Designing an antibody Fv against fission yeast Yaf9

The target is Yaf9, the AF-9 homolog of Schizosaccharomyces pombe. The site consists mostly of β-strands, where aromatic and aliphatic side chains lie among charged ones, together with neighbouring loops.

Target sequence: MAPNTRVSKCQISRPILVGNDAKPLTKEEKEKAPTDHTHTWRIFVEGVDGEDISKWVRKVVFKLHDTYNNPTRTIESPPFEVIETGWGEFDIMVRIFFAPEAHEKALTFYHHLKLHPYGPRMEEMKASGGLVESVQYEEIVFNEPFEYTYKLLSQNPIGDGHGLAVESEPDHPFSQQLEQDEADKLDFAIQEVKKTIEMYKQQVQSLQGQKSSTPVE

Starting Fv: VH: QVQLVQSGAEVKKPGASVKVSCKASGYTFTSYYMNWVRQAPGQGLEWIGVINPSGGSTWLDQKFKDRVTITVDKSTSTAYMELSSLRSEDTAVYYCARSGYVQKSGGDYFDYWGQGTLVTVSS VL: EIVLTQSPATLSLSPGERATLSCRASQSVEYSGYSYMNWFQQKPGQPPKLLIHDASNRATGVPSRFSGSGSGTDFTLTISSLEPEDFAVYFCQQYSDWPYTFGGGTKVEIK

All structures and binding outcomes here come from prediction, and none from measurement. Binder residues are marked HC (heavy chain) or LC (light chain) and numbered sequentially along each chain; unmarked residues belong to the target. Each round is compared with the reference, the best design so far.

In the starting model, target Y110 is surrounded by HC Y33, HC V50, HC S57, HC W59, LC W98 and LC Y100. In CDR-H3, HC Q103 pairs backbone to backbone with V141, while HC S105 rests on F98 and hydrogen-bonds to E104. LC D54 and LC D97 form salt bridges with K105 and K63, respectively.

1. With HC G107P, HC D108E and LC N57D, predicted binding is about unchanged. In CDR-H3, HC D108 only grazes T108 and Y110, whereas the longer glutamate forms a salt bridge with R95 and a hydrogen bond with T108. The proline brushes K105 as the glycine does, and LC position 57 stays off the target. The added contacts bring no net benefit, and the starting design remains the reference.

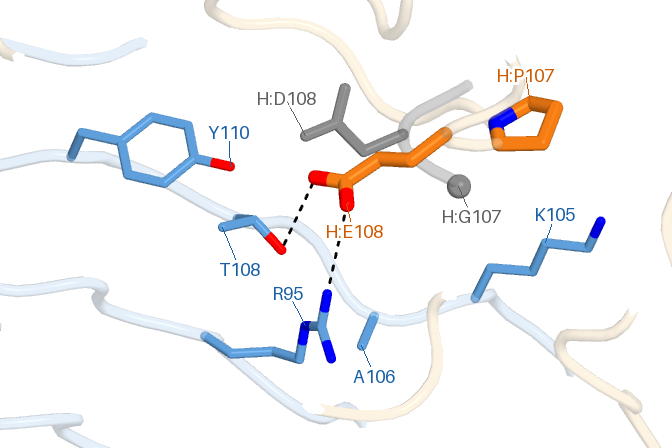
HC D108E and HC G107P near target R95, K105 and T108, with old side chains gray, new ones orange and target residues blue. Each close-up shows one of several predicted models, with close polar atoms joined by dashes; the discussion ignores those that don't recur across predictions.

2. HC G55R with HC S99E is likely neutral for binding. In CDR-H2, arginine replaces a glycine that has no lasting contact, lying against Q136 and pairing with the charge of E138. The CDR-H3 glutamate just reaches Y110. The pose shifts, and HC K104 meets V141 while HC S105 loses its hydrogen bond to E104, so gains and losses may cancel. Neither change is kept.

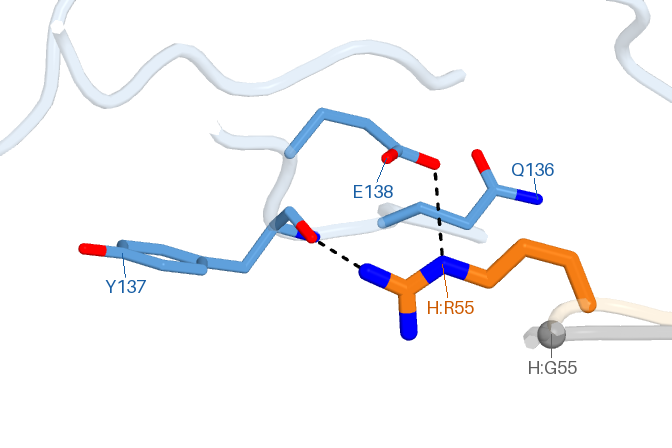
HC G55R beside target Q136, Y137 and E138.

3. The binder is altered by HC Q103N and LC Y36I, and its predicted grip loosens greatly. In the reference, HC Q103 lies against E139 and bonds to the V141 backbone, while LC Y36 in CDR-L1 only skims A106. The variant has no reliable pose, so its contacts cannot explain the drop. The shorter asparagine may disturb the backbone pairing, but either change could be responsible, and both are dropped.

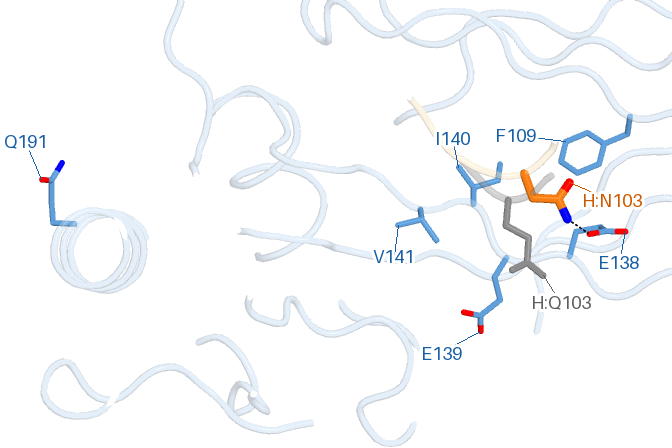
HC Q103N with target E138, E139 and V141.

4. For HC S99E and HC D108Y, the computed binding call is about level with the reference. The glutamate again grazes Y110, and the tyrosine gives up the aspartate's faint contacts. In a shifted pose, LC Y36 meets K105 and HC S105 loses its bond to E104. Neither new side chain engages the target firmly, which may explain the tolerance. The reference stands.

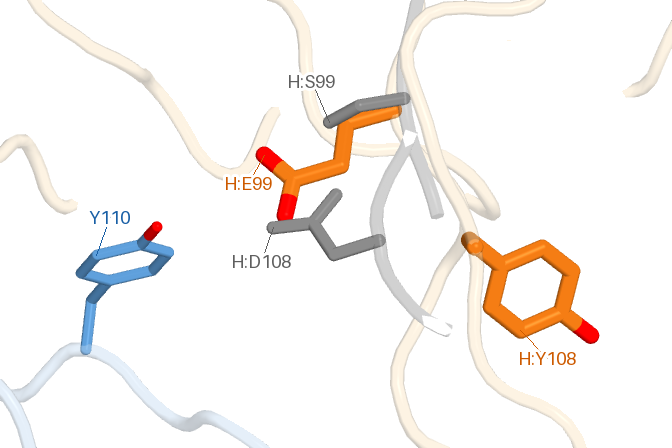
HC D108Y and HC S99E near target Y110, with the old binder laid onto the new pose.

5. HC G55R alone is likely neutral for binding. Unlike glycine, arginine reaches E138 for a salt bridge and the Y137 backbone for a hydrogen bond, and a shift in pose brings HC K104 onto V141. The cost of ordering and desolvating a long charged side chain may offset these gains. The change is not adopted in this round.

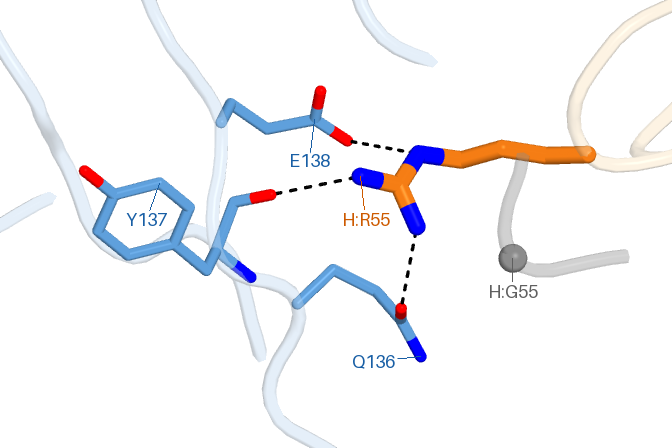
HC G55R with target Q136, Y137 and E138.

6. The binder takes HC G55R and HC S105V, and its modelled grip tightens slightly. The pose shifts, with the arginine engaging Q136, Y137 and E138. Valine gives up the serine's hydrogen bond to E104 but nestles against F98, E104 and F142, and its backbone pairs with V141. Since the arginine alone is neutral, valine appears to tip the balance in this background, plausibly because a β-branched residue suits strand pairing and fills more space. Both changes enter the reference.

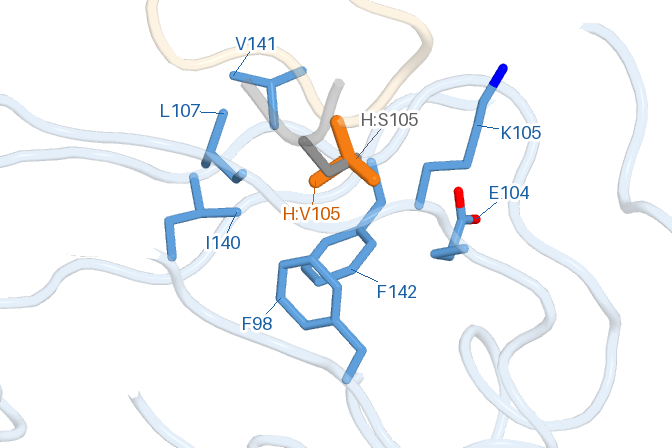
HC S105V among target F98, E104, V141 and F142.

7. With HC V50L, HC R55H, HC Q103K and LC Y100Q, predicted binding is weakened. The CDR-H2 leucine loses valine's contact with Y110, and the CDR-L3 glutamine loses the hydrogen bond that the reference tyrosine makes to R95. Histidine offers E138 a hydrogen bond in place of a salt bridge. Lysine keeps the V141 pairing and reaches F174 and E182, but the pose shifts and HC Y33 comes off Y110. Erosion around Y110 is a plausible cause, though no change is isolated. None is kept.

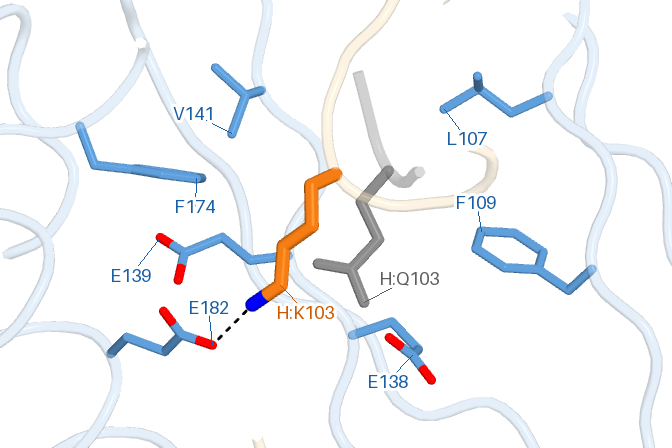
HC Q103K with target E138, V141, F174 and E182.

8. The CDR-H3 set HC S99D, HC G100S, HC K104R and HC V105T is likely beneficial for binding. The first two positions make no lasting contact before or after. Arginine lies on V141, where lysine lies on N143. Threonine keeps valine's branched shape, its F142 contact and its V141 pairing, and it also meets L107 and hydrogen-bonds to E104 and the N143 backbone. A hydroxyl in this partly polar niche may explain the gain, though the credit belongs to the set. This design becomes the reference.

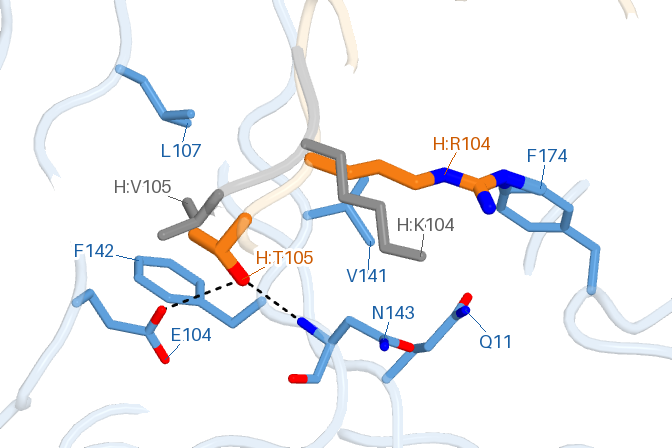
HC V105T and HC K104R with target E104, L107, V141, F142 and N143.

9. The binder is altered by HC R104T, HC T105V and HC G107S, and its grip is predicted to loosen. HC position 104 moves from V141 to F174, and the serine only brushes N143. Valine packs well and pairs with the V141 and N143 backbones, but lacks the hydroxyl to bond with E104. Elsewhere, HC S57 lets go of Y110 and HC T58 of D91, so the cost may be spread across loops. The changes are discarded.

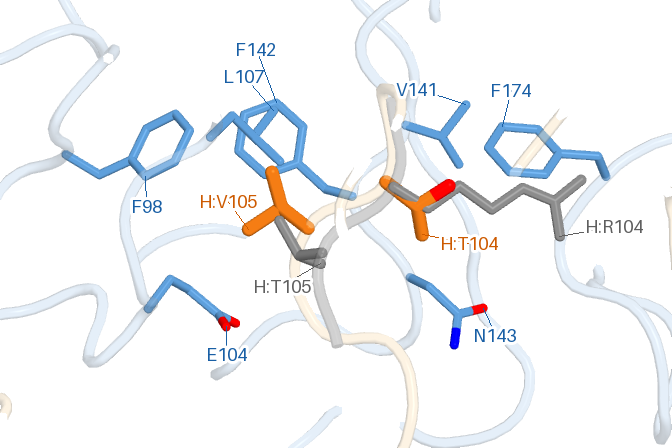
HC T105V and HC R104T with target F98, E104, V141, N143 and F174.

10. For LC G33D, the computed call is essentially unchanged. This CDR-L1 position goes from no stable contact to touching and hydrogen-bonding with H103. HC Y27 and HC T28 gain contacts with Q180, but HC T58 and HC W59 leave D91 and HC T105 leaves L107, suggesting an even trade. The glycine stays.

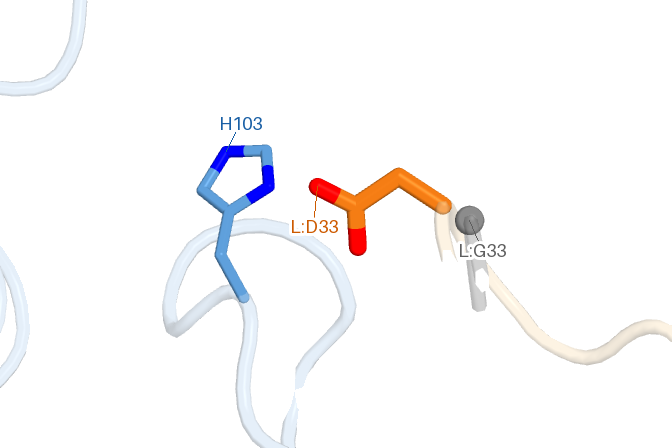
LC G33D beside target H103, with the old binder laid onto the new pose.

11. HC T58K is expected to benefit binding. The CDR-H2 threonine hydrogen-bonds to D91, whereas lysine only skims D91 and Y110, so the contacts do not explain the gain. Longer-range attraction to the acidic D91 is one possibility. The change is carried into the reference.

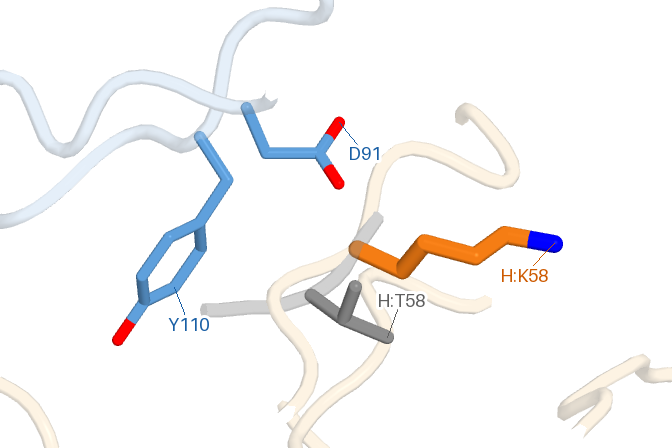
HC T58K near target D91 and Y110.

12. The binder receives HC V102T, HC T105V and LC S32Q, and its predicted grip probably loosens. HC position 102 stays in faint contact with T108 and F109, and the CDR-L1 glutamine newly reaches P100. Valine preserves the packing of HC T105 but loses its hydrogen bonds to E104 and the N143 backbone. As in round 9, this suggests that the hydroxyl matters, without isolating it. The reference is retained.

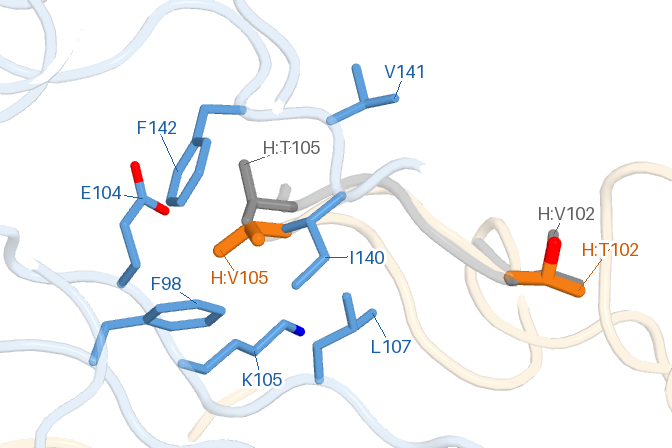
HC T105V and HC V102T with target F98, E104, L107, V141 and F142.

13. With HC R104T, predicted binding stays about the same. Threonine rests on V141 just as arginine does, while other contacts rearrange around it. The long cationic side chain therefore seems dispensable, which makes this change a less likely cause of the loss in round 9. The reference keeps its arginine.

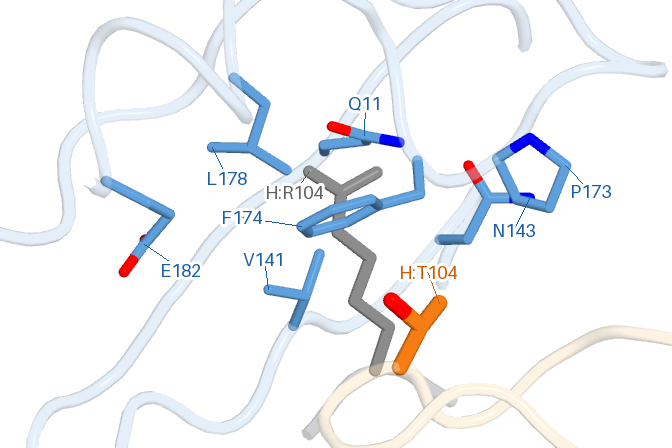
HC R104T with target V141, N143 and F174.

14. Together, HC S100E, HC V102T and HC Q103I are likely detrimental to binding. The glutamate stays off the target, and threonine turns a faint T108 contact into packing and a hydrogen bond to its backbone. Isoleucine keeps the V141 pairing but lies on F109 and E138 instead of E139. As the pose shifts, HC R55 loses Y137, HC W59 loses D91 and HC T105 loses F142. The local gains may come at the expense of the wider fit, and the set is dropped.

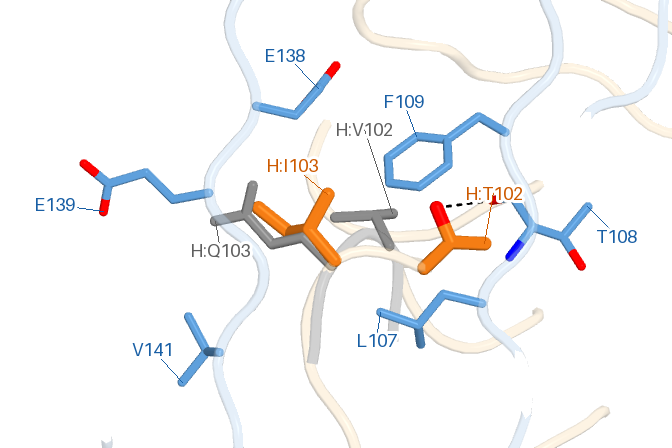
HC Q103I and HC V102T with target T108, F109, E138, E139 and V141.

The best design is the reference from round 11. Relative to the start it carries HC G55R, HC T58K, HC S99D, HC G100S, HC K104R and HC S105T, with the LC unchanged. It is predicted to bind far better than the starting Fv, and its interface is modelled with confidence.

Final Fv: VH: QVQLVQSGAEVKKPGASVKVSCKASGYTFTSYYMNWVRQAPGQGLEWIGVINPSRGSKWLDQKFKDRVTITVDKSTSTAYMELSSLRSEDTAVYYCARDSYVQRTGGDYFDYWGQGTLVTVSS VL: EIVLTQSPATLSLSPGERATLSCRASQSVEYSGYSYMNWFQQKPGQPPKLLIHDASNRATGVPSRFSGSGSGTDFTLTISSLEPEDFAVYFCQQYSDWPYTFGGGTKVEIK

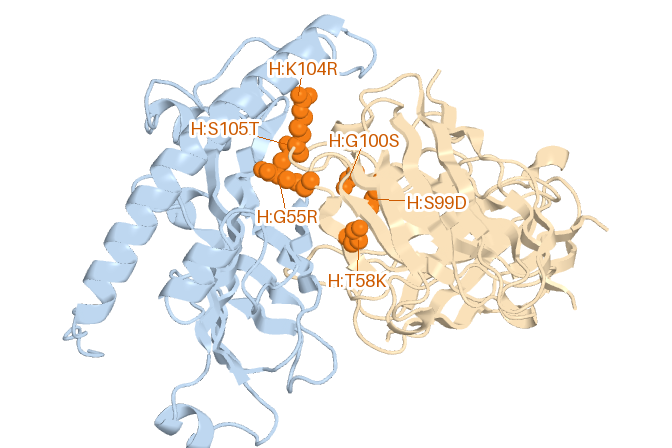
The whole final complex, with the target pale blue, the binder pale orange and side chains that differ from the start as orange spheres.

The predictions favor a CDR-H3 that pairs with the target's V141 backbone through HC positions 103 and 105. HC position 105 appears best served by threonine, whose branched side chain fits against F98, L107 and F142 while offering E104 a hydroxyl. Glutamine is the safest choice at HC position 103, since every set replacing it fares worse, though always alongside other changes. HC position 104 accepts arginine or threonine against V141.

They also favor keeping Y110 enclosed by the aromatic HC Y33 and HC W59 and the small HC V50 and HC S57. Positive charge suits CDR-H2: HC K58 helps as a single change, while HC R55 pairs with E138 but is neutral alone. The best model retains LC aspartates opposite K63 and K105, LC Y31 on F97, and CDR-L3 hydrogen bonds to R95. The predictions argue against trading these central contacts for peripheral ones, or counting on an extra salt bridge or hydrogen bond to strengthen binding by itself.